Scientist: The target is a transcription factor zinc-finger domain-containing protein from Bacillota.

Target sequence: MEFEKGSTRIYRCPICQVDTPHSIRGQRGETYAVLCTNCEGGALVNEDDLRLYQLRWEEELREILDSLERETTEGGYEDI

Starting minibinder: SRKREYRILKTFLEMLKQELEQMEESEEVEMLMELVEALLELIDVVVETGSQKAAKILIEYTKKLFNMYTQ

Backbone model:
Amino acid sequence: MEFEKGSTRIYRCPICQVDTPHSIRGQRGETYAVLCTNCEGGALVNEDDLRLYQLRWEEELREILDSLERETTEGGYEDI
Amino acid sequence: SRKREYRILKTFLEMLKQELEQMEESEEVEMLMELVEALLELIDVVVETGSQKAAKILIEYTKKLFNMYTQ
């Protein structure tokens, strides 16, 4: 799906030095203008790079959630 | 000792908050915003206190939101 103006995607902010939400501010061809919502730093990002970065981040988040869920569930079984 | 992982959850919830702020107001949007804001506060509780009860609630609801988001 295309990135709608006003929507938010996760991207690396070089100023904040971590992944932050970035607001989609505009598009020209396959290049998106994005703005870090934490520091307001701007960047121009190719559509494929933006999409791939978001997908990798989502997969990492899924793995983190599964790992944390296992910890909280397995802790509950230790009393048995 | 899971501080990095909870920061990533916070980033996700902050992204959802930004998305919800852009949507037309509705009872569903308002309910989801309240949930997201509560989960953001709950992250701080888990990180500061290590509460397993708070962590279980946080993970359960954040995972539900993530599944809705990625559908």

Colleague: These binders exist only as models, so every structure and outcome is computed rather than measured.

Scientist: What does Q18V do in the binder's first helix?

Colleague: It is predicted to be harmless, with no gain. Gln18 rests against target Thr37, while the shorter valine only grazes target Thr8. Binder Glu19 also loses its hydrogen bond and salt bridge. The starting design remains the current lead.

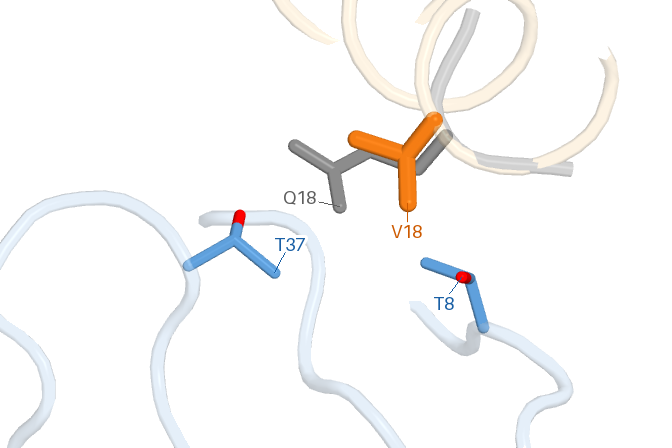
Q18V near target Thr8 and Thr37, with the old side chain gray, the new one orange and target residues blue. Here and below, any dashes link polar atoms that lie close in one sampled model; some don't hold up in repeat predictions, and the text doesn't count them.

Scientist: And F12W+E19Q+I59K, spanning the first and third helices?

Colleague: Predicted affinity is much lower. Trp12 keeps target Trp57 and Leu61 and adds Ile10, but neutral Gln19 loses the salt bridge to target Arg9. Lys59 puts a charge where isoleucine lay against target Leu68 and Glu69. Binder Arg2 and Tyr69 lose polar contacts too, and no single substitution can be blamed.

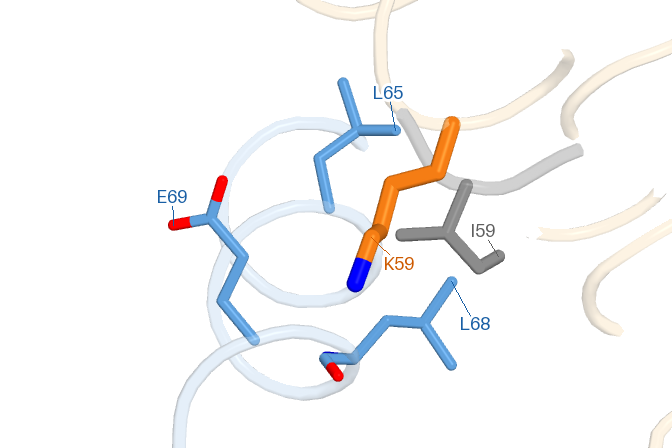
I59K with target Leu65, Leu68 and Glu69.

Scientist: How about F12L+I59H+K63R?

Colleague: The calculation strongly disfavors it. The binder cannot be placed reliably, so the new contacts are unknown. Shrinking Phe12 and making position 59 more polar might weaken two hydrophobic contacts at once.

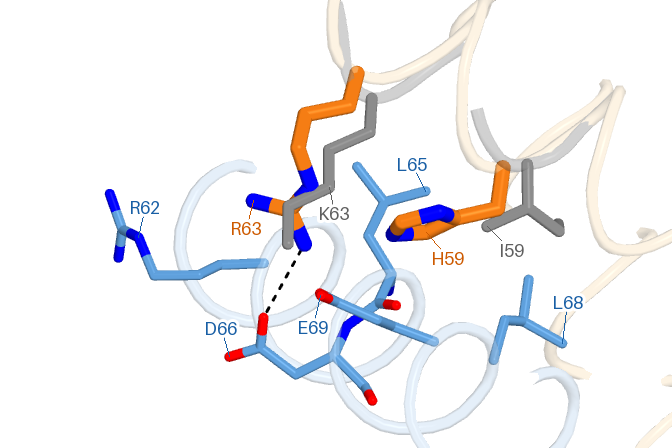
I59H and K63R with target Arg62, Leu65, Asp66, Leu68 and Glu69.

Scientist: What happens with E5K+K63S+Y69H?

Colleague: The modelled interaction gets weaker. Lys5 keeps target Ile64 and adds Leu68, a hydrogen bond to Ser67 and a salt bridge to Glu71. However, Ser63 gives up the salt bridges to target Asp66 and Glu69, and His69 loses the hydrogen bond to target Gln54. Together, those losses may outweigh the gains.

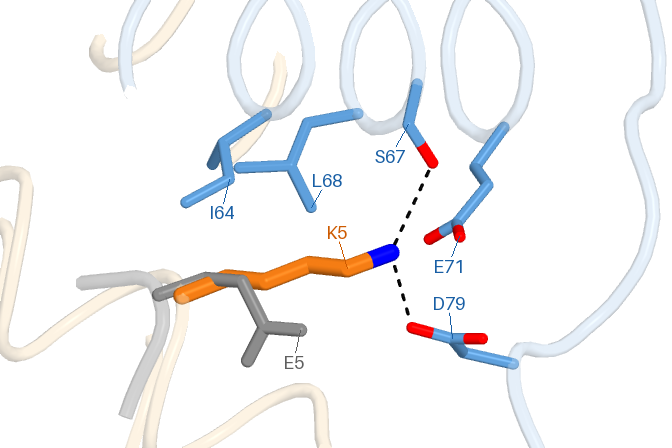
E5K with target Ile64, Ser67, Leu68, Glu71 and Asp79.

Scientist: What about A55H, in the third helix?

Colleague: Predicted affinity hardly moves. Alanine only brushes target Thr72, whereas histidine reaches target Leu68. Binder Tyr6 and Leu9 lose that same leucine, so this looks like a trade.

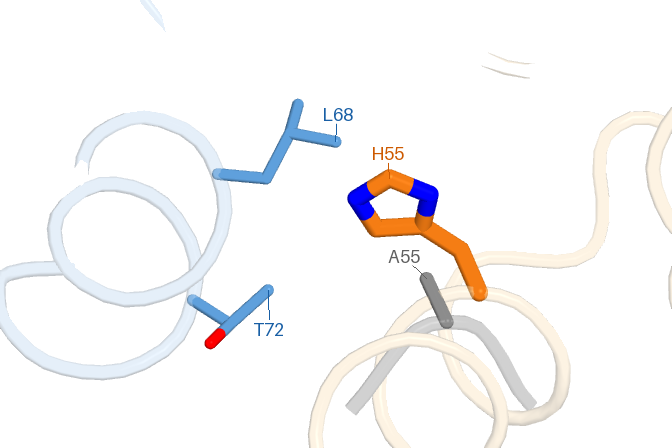
A55H with target Leu68 and Thr72.

Scientist: And K63N, farther along that helix?

Colleague: It is predicted to be harmless, although asparagine loses both salt bridges to target Asp66 and Glu69. Water competes for exposed charges, which may explain why these pairs seem dispensable.

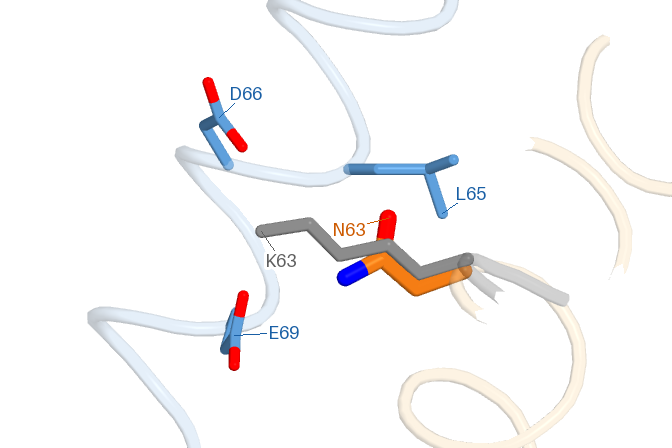
K63N with target Leu65, Asp66 and Glu69.

Scientist: How does L9I+M15F+E37K fare?

Colleague: This variant is expected to be a stronger binder, and becomes the current lead. Phe15 sets a rigid ring against target strand residues Thr8 and Ile10, giving up methionine's contacts with Pro21 and Trp57. Ile9 keeps only Leu65 of three target leucines, and position 37, in the second helix, has no steady contact either way. Binder Thr11 and Tyr69 gain hydrogen bonds to the target's Asp19 backbone and Glu58, respectively. This variant alone cannot apportion the credit.

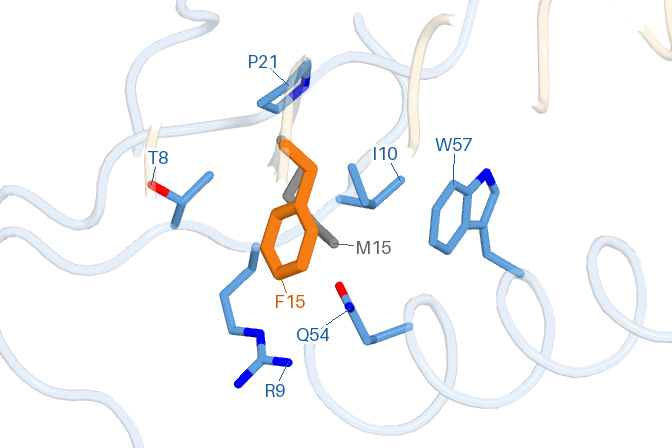
M15F with target Thr8, Arg9, Ile10, Pro21, Gln54 and Trp57.

Scientist: What does R2W+R7L+E19N do on that background?

Colleague: It is predicted to be harmful. Trp2, in the opening loop, loses arginine's contact with target Leu68 and salt bridge to Glu71. Leu7 scarcely reaches target Val18, which arginine lay against, and the shorter Asn19 loses the hydrogen bonds to target Thr8. Any of these losses could contribute.

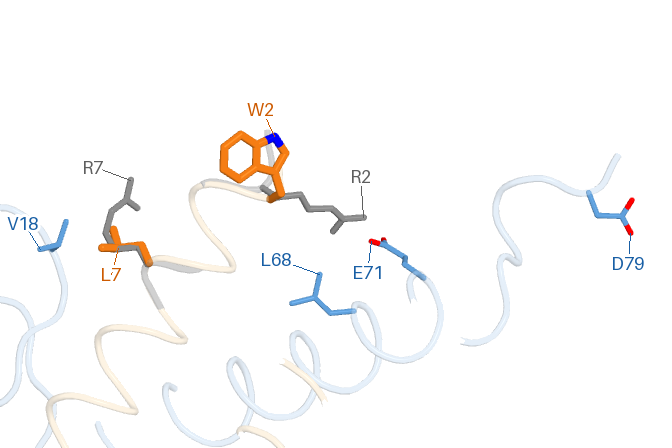
R2W and R7L with target Val18, Leu68, Glu71 and Asp79.

Scientist: And Q18M?

Colleague: The modelled interaction gets stronger, so this becomes the current lead. Methionine gives up glutamine's hydrogen bond to target Thr37, but still lies against it and also reaches target Pro21. A long nonpolar chain probably suits this spot, whereas valine was apparently too short.

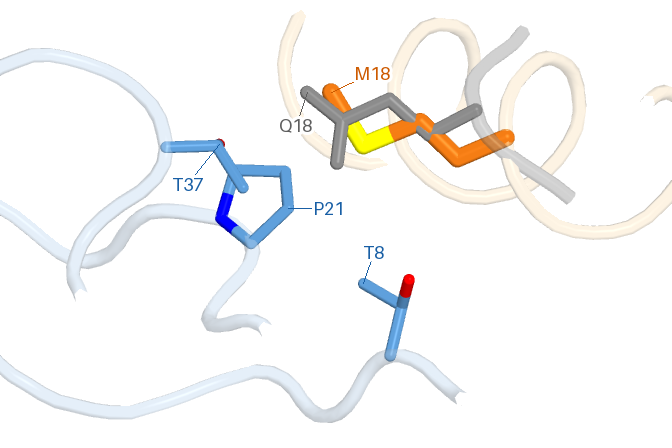
Q18M with target Thr8, Pro21 and Thr37.

Scientist: What about E19Q alone, next door?

Colleague: The calculation is indifferent. Glutamate's hydrogen bond to the backbone of target Thr8 disappears and glutamine finds no steady partner, suggesting that this bond contributes little.

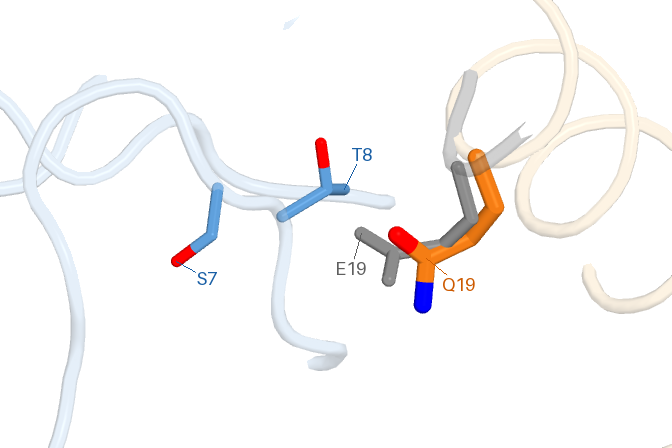
E19Q with target Ser7 and Thr8.

Scientist: How does F15Y compare?

Colleague: Predicted affinity is about the same. The ring stays on target Thr8 and Ile10, and its hydroxyl adds a hydrogen bond to target Gln54, while binder Ile8 loses target Trp57. With no net gain, Phe15 stays.

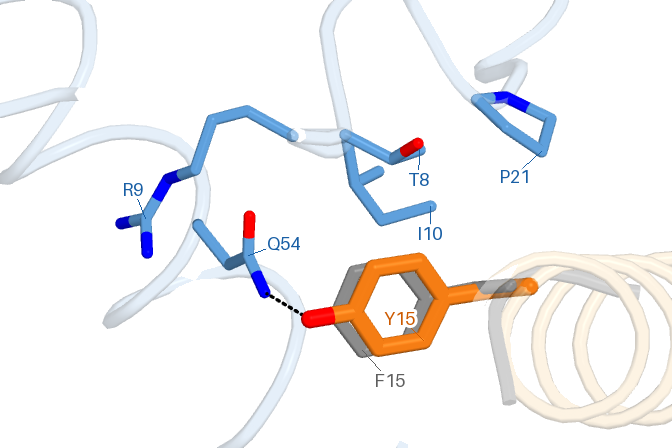
F15Y with target Thr8, Arg9, Ile10, Pro21 and Gln54.

Scientist: And F15M, restoring the original residue?

Colleague: That is expected to be a weaker binder. Methionine touches target Thr8, Ile10 and even Pro21, but binder Tyr69 loses its hold on target Glu58. Since phenylalanine and tyrosine both do better, a flat, rigid ring probably fits this strand surface more snugly. M15F therefore likely contributed to the earlier gain.

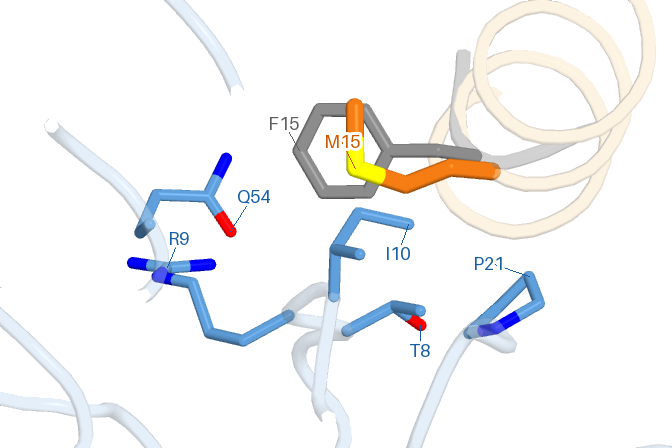
F15M with target Thr8, Arg9, Ile10, Pro21 and Gln54.

Scientist: What comes of R2K+I59V+Y69H?

Colleague: The modelled interaction is essentially unchanged. Lys2 preserves the contact with target Leu68 and salt bridge to Glu71, and Val59 still meets target Leu68 and Glu69. Both conserve the original chemistry. His69 keeps a hydrogen bond to target Glu58 but loses Gln54.

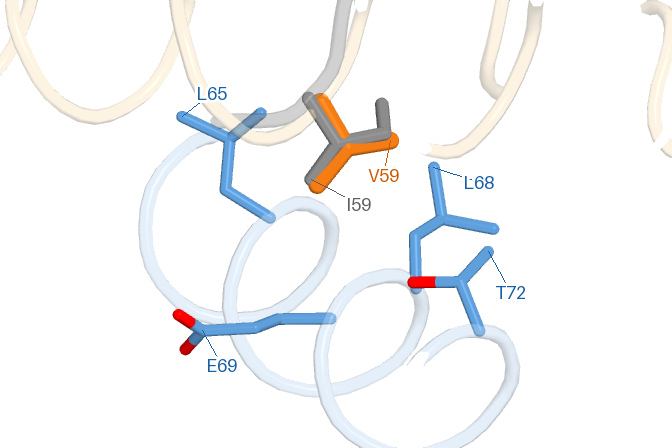
I59V with target Leu65, Leu68, Glu69 and Thr72.

Scientist: How about F66N, in the third helix?

Colleague: Predicted affinity is lower. Phenylalanine spans Glu58, Leu61, Arg62 and Leu65 on the target helix, while small, polar asparagine retains only Leu65. Losing that broad nonpolar cover is the likely cost.

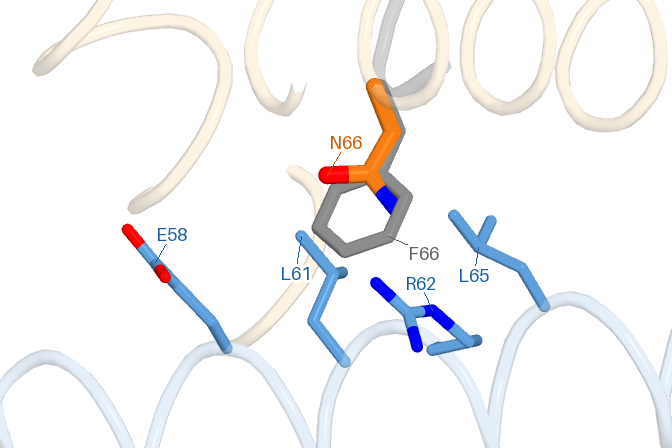
F66N with target Glu58, Leu61, Arg62 and Leu65.

Scientist: And Y69H by itself, near the binder's end?

Colleague: It is predicted to be harmless. Tyrosine hydrogen-bonds to target Gln54 and Glu58 and leans on the latter. Histidine keeps just the Glu58 bond, which appears sufficient here.

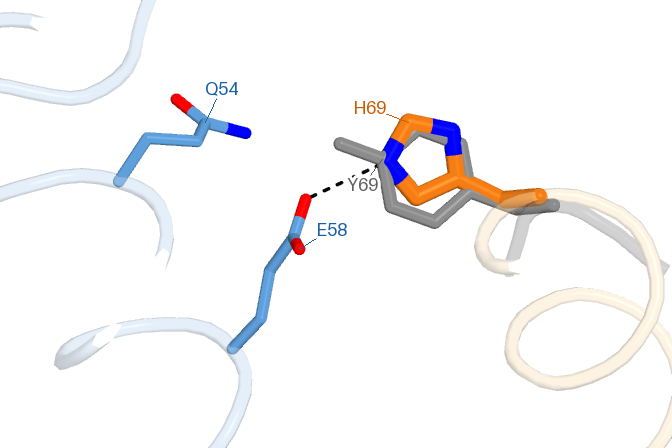
Y69H with target Gln54 and Glu58.

Scientist: What does E5W do, early in the first helix?

Colleague: It is neither favored nor disfavored by the calculation. Glutamate touches target Ile64, and tryptophan extends that to Ser67 and Leu68. The contacts don't explain why this brings no benefit.

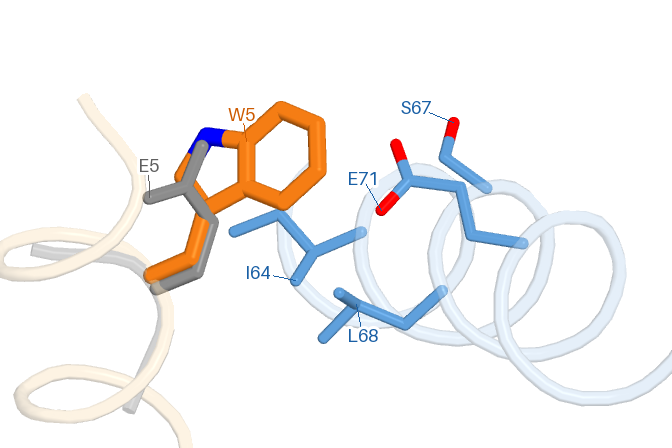
E5W with target Ile64, Ser67, Leu68 and Glu71.

Scientist: And R2K+I8R+F15M?

Colleague: The modelled interaction gets weaker. Lys2 keeps arginine's contacts. Arg8, like isoleucine, lies on target Trp57, Leu61 and Ile64, and it adds a salt bridge to target Glu60, but binder Arg4 loses its own bridge to that glutamate. Met15 again removes the ring from target Thr8 and Ile10. Since F15M is disfavored alone, I8R cannot be judged separately.

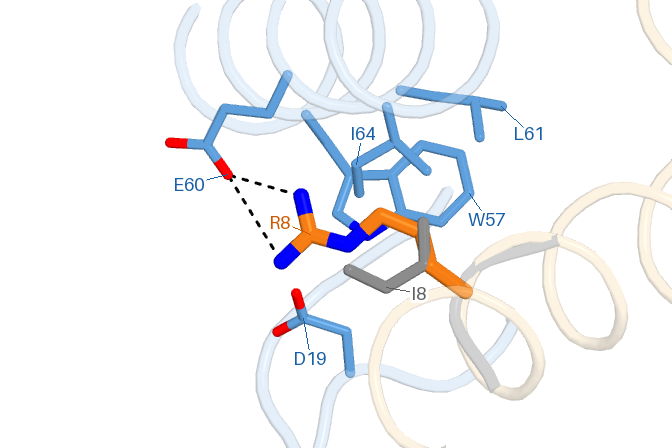
I8R with target Asp19, Trp57, Glu60, Leu61 and Ile64.

Scientist: Which design comes out best overall?

Colleague: The one carrying L9I+M15F+Q18M+E37K, which has a confidently modelled interface and is expected to be a stronger binder than the starting design.

Final sequence: SRKREYRIIKTFLEFLKMELEQMEESEEVEMLMELVKALLELIDVVVETGSQKAAKILIEYTKKLFNMYTQ

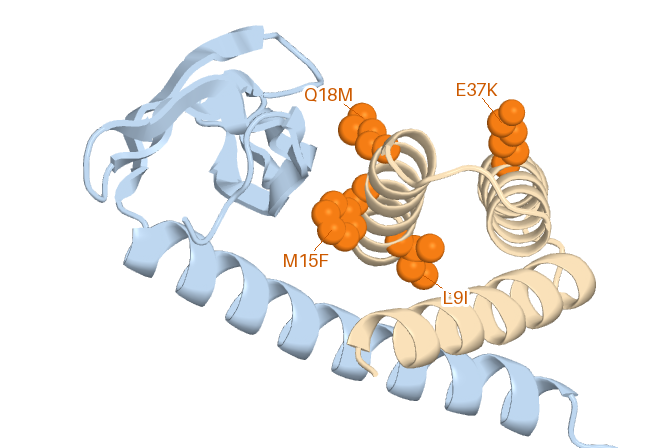
The whole final complex, with the target pale blue, the binder pale orange and side chains that differ from the start as orange spheres.

Scientist: So what does this target want from a binder?

Colleague: The predictions favor nonpolar cover over both its helix and its strands. The clearest evidence is for an aromatic ring at binder position 15 against target Thr8 and Ile10, methionine at 18 against target Pro21 and Thr37, and phenylalanine at 66 over target Leu61 and Leu65. Binder Ile8, Ile9, Phe12 and Ile59 complete the packing along the target helix from Trp57 to Leu68, though their individual contributions are not isolated.

Polar positions look more forgiving. Arginine or lysine at binder position 2 pairs with target Glu71, tyrosine or histidine at 69 bonds to target Glu58, and the charges at binder positions 19 and 63 each appear dispensable. The predictions argue against removing the ring at 15 or 66, and suggest caution about changing 12 and 59 together or shedding several polar contacts at once. Extra contact alone, as with A55H or E5W, brings no predicted gain.